A minibinder for a Bacillaceae peptidoglycan-binding domain

The starting design is a 75-residue minibinder that lays its second and third helices against a peptidoglycan-binding domain-containing protein from Bacillaceae. Every structure and outcome here is computed, and none comes from measurement.

Target sequence, possibly a single domain of the protein: MPNGILRNGSRGDGVKQLHRVLNAVYFKCGAVDGILGPKTVDAIRRFQMVYLPYEVDGVYGPNTRKKLQAVLKSKGY

Starting binder: SNKEDAQVMKMIQELNPDGEDSPEEILEKAAEAMAKLEDKMDAGDASAAVRKRWKKYYRFMERVVQIMNKVKAAQ

Backbone model:
């Protein structure tokens, strides 16, 4: 799981890892291109709407990382 | 708009026909429906109807979350 804060405009290997994780938990964000754009923001927001409904901001931060980890574990990853 | 509100109410009834699901359960069902639409788009069914339905679920989820946040703020 990538560390730090990832938001609209973030790039790199951390974003690629986030794309793979979001696609794996069925909040698909498209190609794993390492660019956090509007599709990825929408995927983060949809994940947050289900699992963090009081913290929906489209930003991958510590609480979203922890919740993604928990969801991955519950699905056997 | 009145059409968007009517669509939200229709989707609530489709996803929660017994009226017993929590807002969280309704959101999970909507996300599952969106995942199925995304599978159709990945398989090459990217028709305008599929994209429109996907957007309706997205707006629906936003509205449910808005309601949940308003209720929490009133507590």
């Amino acid at each position: 799981m990538p560390n730090g804060i990832l938001r609209n405009g973030s790039r790199g290997d951390g974003v690629k890892q986030l794309h793979r994780v979001l696609n794996a938990v069925y909040f698909k964000c498209g190609a794993v291109d390492g660019i956090l754009g509007p599709k990825t923001v929408d995927a983060i927001r949809r994940f947050q709407m289900v699992y963090l409904p009081y913290e929906v901001d489209g930003v991958y931060g510590p609480n979203t990382r922890k919740k993604l980890q928990a969801v991955l574990k519950s699905k056997g990853y | 708009s009145n059409k968007e509100d009517a669509q939200v109410m229709k989707m609530i009834q489709e996803l929660n026909p017994d009226g017993e699901d929590s807002p969280e359960e309704i959101l999970e069902k909507a996300a599952e429906a969106m995942a199925k639409l995304e599978d159709k788009m990945d398989a090459g069914d990217a028709s305008a109807a599929v994209r429109k339905r996907w957007k309706k679920y997205y707006r629906f989820m936003e509205r449910v979350v808005q309601i949940m946040n308003k209720v929490k703020a009133a507590q």

On binder helix 2, L27, A31 and M34 rest against target V50, F27 and R46 respectively, while acidic side chains pair with target K28 and R46. On helix 3, W54 and Y58 sit by target R46, M61, E62 and V65 gather around target M49, and V65, M68, N69 and K72 follow the target loop bearing P53 and Y54. Each candidate is made from the baseline, the best design so far, and its replacements are kept only if it does better.

E24→V/Y58→K is predicted to be helpful. Binder Y58 gives up hydrogen bonds and packing around target D42, R45, R46 and M49 for a lysine salt bridge to D42. V24 grazes target V50, where E24 had no lasting contact, and binder E28 gains a hydrogen bond to target Y51. Either replacement could be responsible, and both enter the baseline.

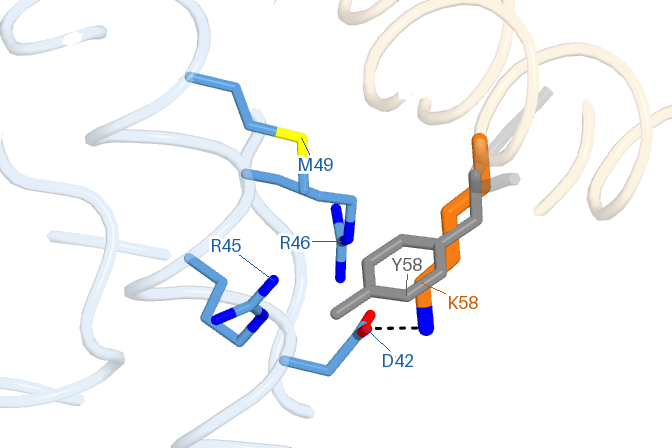
Y58→K, with the old side chain gray, the new one orange, and target D42, R45, R46 and M49 blue. Dashes in these pictures mark polar contacts in a single prediction; the text counts only contacts that most of the models share.

E32→Y/K56→Q is predicted to be harmless, but brings no gain. Neither helical position holds a steady contact with the target before or after, which probably explains the tolerance.

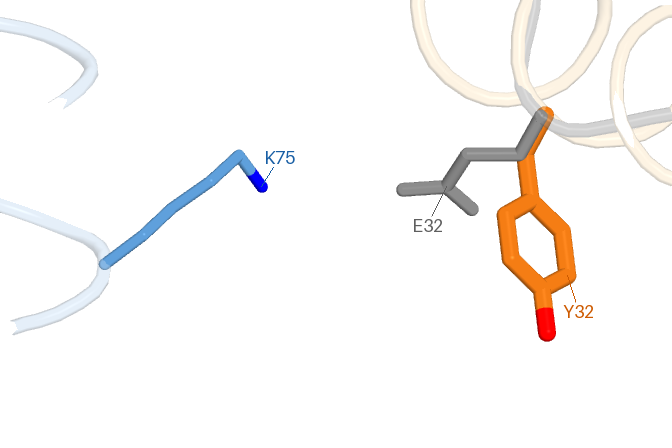
E32→Y, shown with target K75.

With M34→E/A35→Q, the modelled interface deteriorates. Binder E34 forms a salt bridge with target R46, and Q35 adds a hydrogen bond to the backbone of target K28. However, the methionine's packing on R46 is gone, and the new carboxylate lies near target D42, so repulsion may outweigh the added bonds.

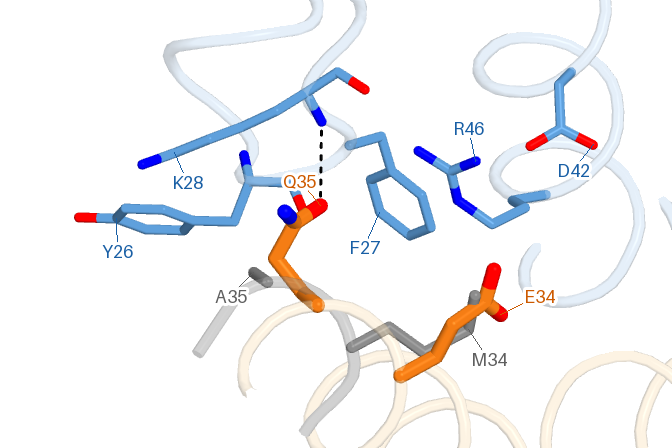
M34→E/A35→Q among target Y26, F27, K28, D42 and R46.

M61→K is predicted to be very harmful. Binder M61 lies against target M49, whereas the lysine candidate cannot be placed reliably on the target. A likely reason is the cost of bringing a charge into a nonpolar contact.

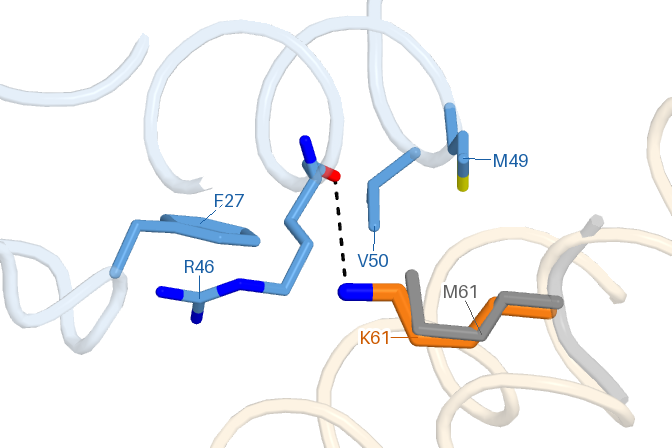
M61→K beside target F27, R46, M49 and V50.

M34→V/A35→I is predicted to diminish binding. The new side chains still meet target R46 and Y26, but earlier in helix 2, binder L27 loses target V50 and E28 loses target Y51. Both replacements are β-branched and may shift the helix, at a cost that new salt bridges elsewhere apparently fail to repay.

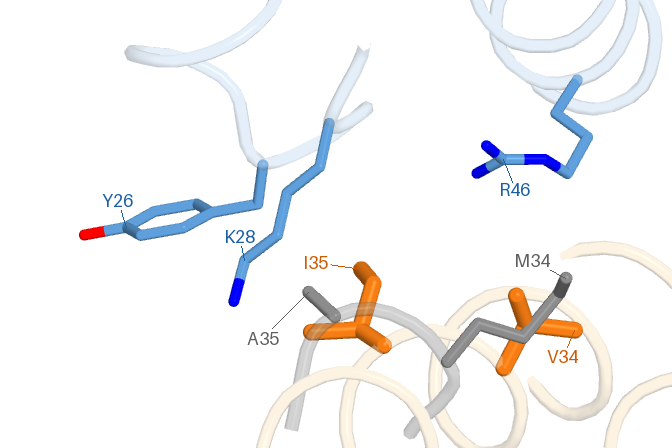
M34→V/A35→I with target Y26, K28 and R46.

The modelled interface deteriorates sharply with V65→E. Binder V65 nestles against target M49 and P53, and with glutamate no dependable arrangement emerges. These nonpolar neighbours presumably cannot compensate a carboxylate for the water it sheds.

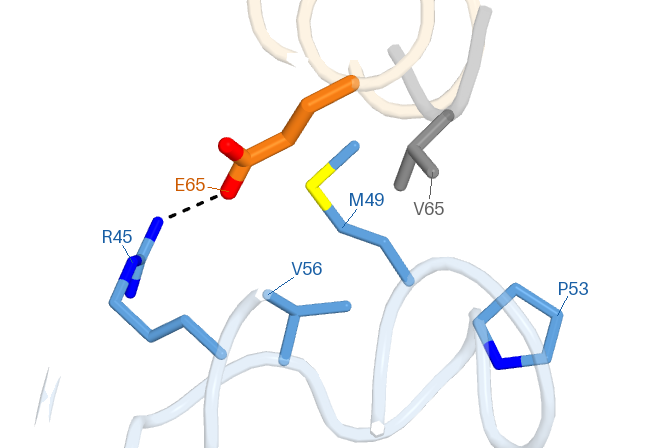
V65→E near target R45, M49, P53 and V56.

A31→L/K72→M is predicted to diminish binding greatly. In the baseline, A31 touches target F27 and K72 lies along target Y54; the candidate's placement is uncertain. Leucine may be too bulky for the alanine's space, although the two replacements cannot be judged separately.

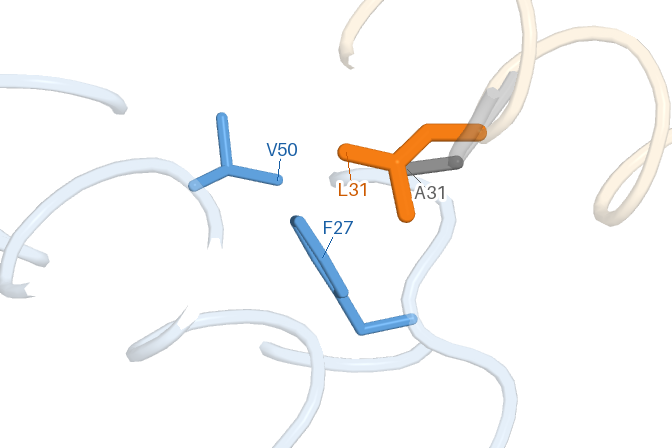
A31→L facing target F27 and V50.

M41→I/N69→H leaves the modelled interface about as good as before. Binder position 41 stays out of steady contact. Histidine reproduces the asparagine's hydrogen bond to the target P53 backbone and its packing against Y54, suggesting that either donor serves.

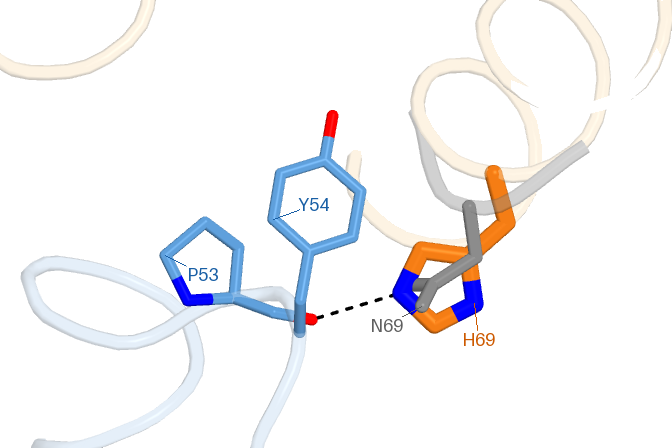
N69→H alongside target P53 and Y54.

V65→M is predicted to be strongly harmful. Methionine still reaches target M49 and P53, but binder M61 loses M49, and M68 loses P53 and Y54. The longer side chain seems to prop helix 3 away, so nonpolar character alone appears insufficient here.

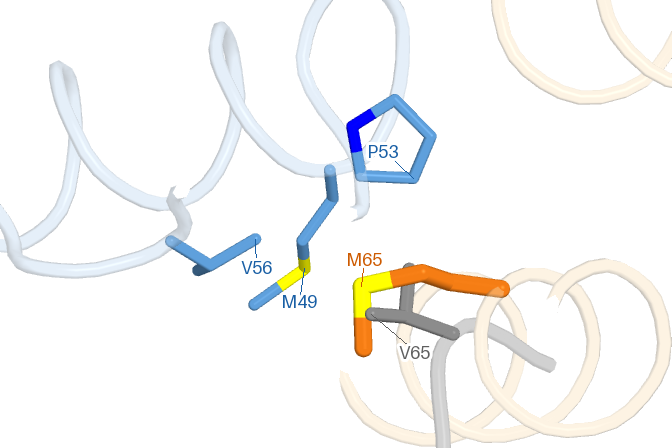
V65→M with target M49, P53 and V56.

E32→K/K58→Y is predicted to be harmless, and the baseline stands. Binder K32 gains contact with target Y26. The restored tyrosine trades the salt bridge to target D42 for a hydrogen bond to R45 and packing against R46 and M49. The two ways of using position 58 may be of similar worth.

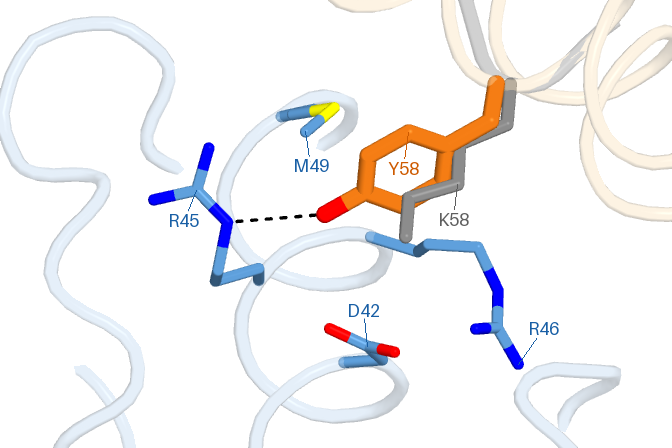
K58→Y amid target D42, R45, R46 and M49.

With D21→L/M34→Y, the modelled interface improves, and both replacements are carried forward. Binder loop position 21 has no stable target contact in either form. Y34 takes over the packing against target R46, which binder K58 and M61 now join, M61 leaving target M49. An aromatic ring plausibly suits arginine's flat guanidinium group, though a contribution from L21 cannot be excluded.

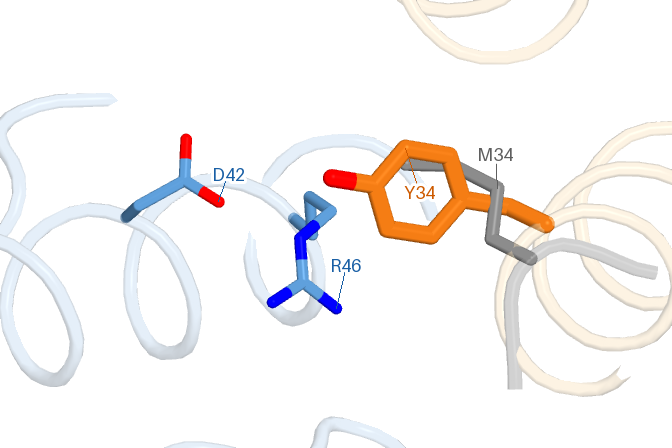
M34→Y next to target D42 and R46.

Y34→E/M68→V is predicted to be very harmful. The baseline has Y34 against target R46 and M68 against target P53 and Y54, while the candidate finds no convincing position. An acid near target D42 and a shorter reach toward the loop could each contribute.

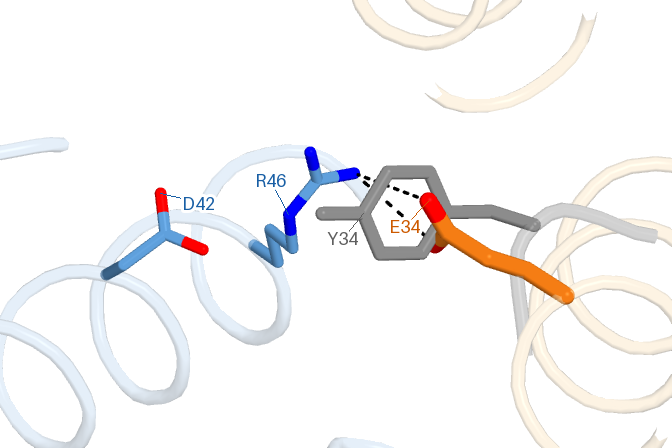
Y34→E with target D42 and R46.

Y34→D alone is predicted to diminish binding severely. Aspartate makes a salt bridge with target R46, but the ring's packing disappears, and binder K58 and M61 also leave that arginine. This suggests that covering R46 matters more at this position than pairing with its charge.

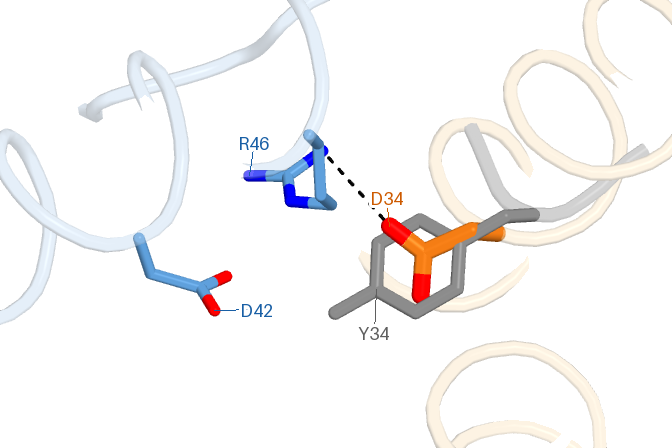
Y34→D beside target D42 and R46.

Y34→F/K58→Q is predicted to make little difference and is not retained. Phenylalanine maintains the packing against target R46, while glutamine loses the lysine's contacts, including the salt bridge to target D42. Neither that bridge nor the tyrosine hydroxyl appears essential.

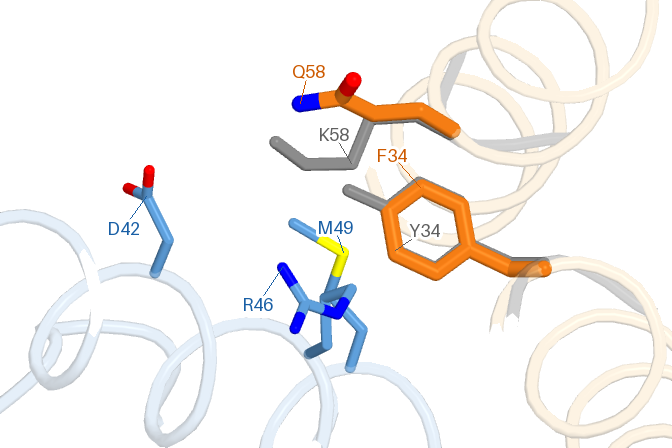
Y34→F/K58→Q near target D42, R46 and M49.

With V65→F, the modelled interface deteriorates badly. The valine's fit against target M49 and P53 gives way to a complex that cannot be modelled with confidence. As with methionine, excess bulk is the likely cause.

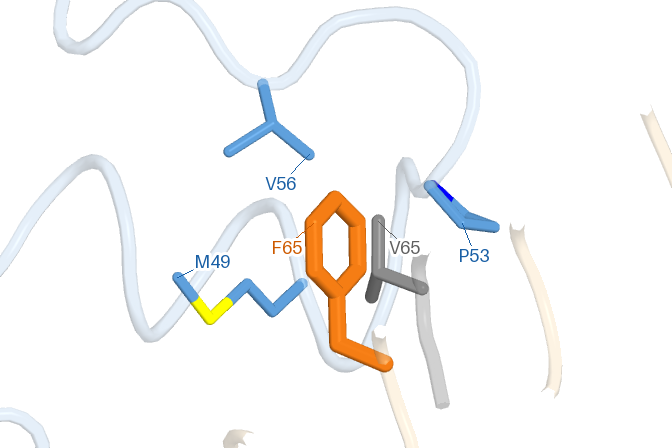
V65→F facing target M49, P53 and V56.

L27→G/E62→A is predicted to be highly harmful. Glycine only brushes target V50, which leucine packed against, while A62 still meets target M49. Binder M68 also loses the target loop. Lost nonpolar surface and glycine's weak helix preference offer an explanation, but the alanine may share the blame.

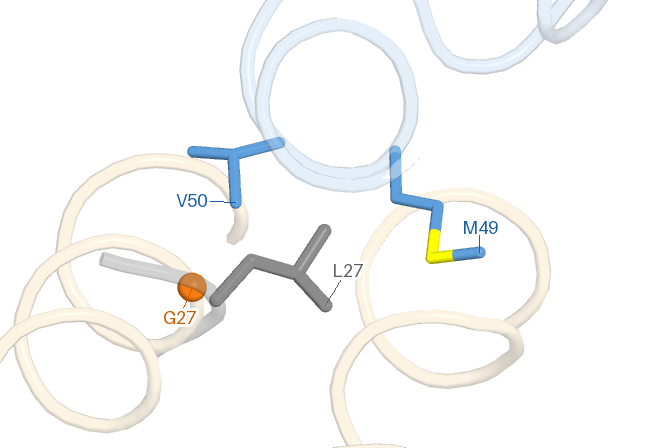
L27→G with target M49 and V50.

P23→T is predicted to boost binding and joins the baseline. Neither residue, early in binder helix 2, steadily touches the target. Binder A35 regains target Y26 and K58 slips off target R46, changes that do not clearly explain the gain.

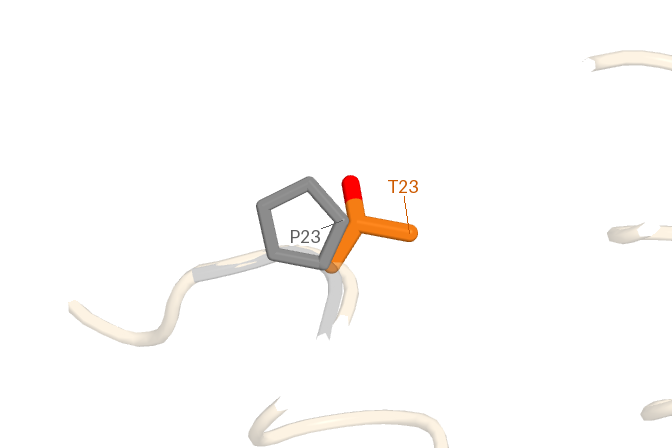
P23→T, with no target residue near enough to draw.

The modelled interface deteriorates greatly with E38→P/K72→H. Binder position 38 loses its faint contacts with target K28 and R46, and neighbouring D39 loses its salt bridge to K28. H72 still lies against target Y54. Proline may distort helix 2, though its effect is not isolated.

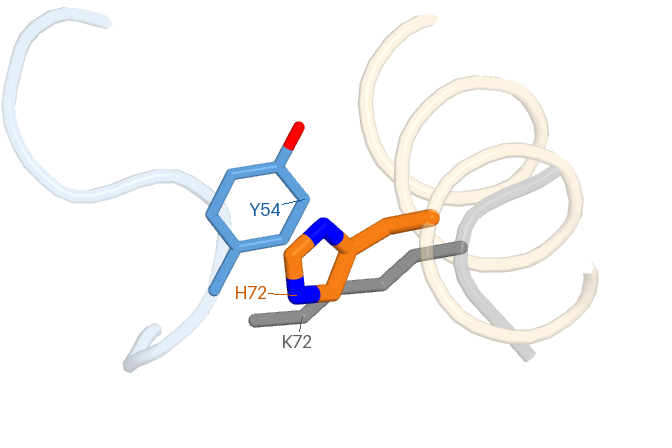
K72→H beside target Y54.

K58→Y/M61→Y is predicted to diminish binding sharply. Binder Y58 hydrogen-bonds to target D42 in place of the salt bridge, position 61 moves from target R46 to M49 and V50, and V65 loses target P53. Since Y58 is tolerated in earlier designs, crowding by Y61, alone or with the other ring, is the likelier cause.

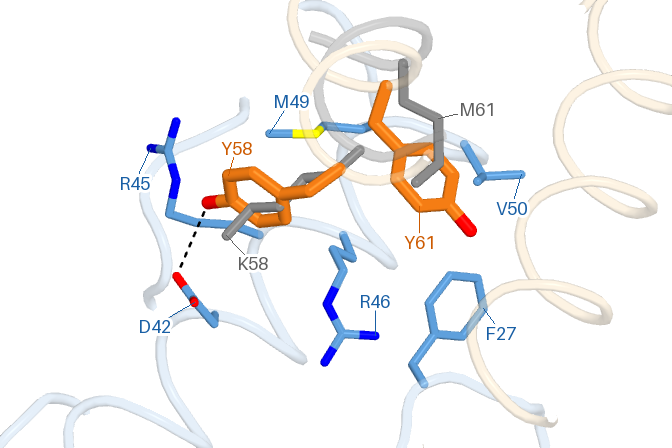
K58→Y/M61→Y among target F27, D42, R45, R46, M49 and V50.

The best design overall carries D21→L/P23→T/E24→V/M34→Y/Y58→K. Its interface is modelled with confidence and is predicted to be far better than that of the starting design.

Final binder: SNKEDAQVMKMIQELNPDGELSTVEILEKAAEAYAKLEDKMDAGDASAAVRKRWKKYKRFMERVVQIMNKVKAAQ

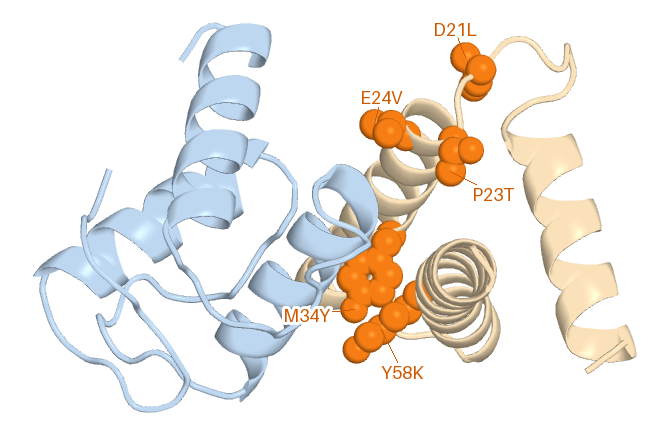
The final complex, with the target pale blue, the binder pale orange and side chains that differ from the start as orange spheres.

Against this target, the predictions favor closely fitted, largely nonpolar packing. On binder helix 2, that means leucine at 27 against target V50, probably a small residue at 31 against F27, and an aromatic ring at 34 over R46. Binder V24 and E28 engage target Y51, A35 meets Y26, and D39 pairs with K28. On helix 3, the predictions favor flexible methionine at 61, compact valine at 65 against target M49 and P53, and M68 and K72 along target Y54, with a hydrogen-bond donor at 69 for the P53 backbone. Binder positions 32, 41, 56 and 58 appear more permissive. The models argue against acids at 34, lysine at 61, and glutamate or extra bulk at 65. Less certainly, because the evidence comes from paired replacements, they also disfavor a ring at 61, larger residues at 35, and glycine or proline within the contacting stretch of helix 2.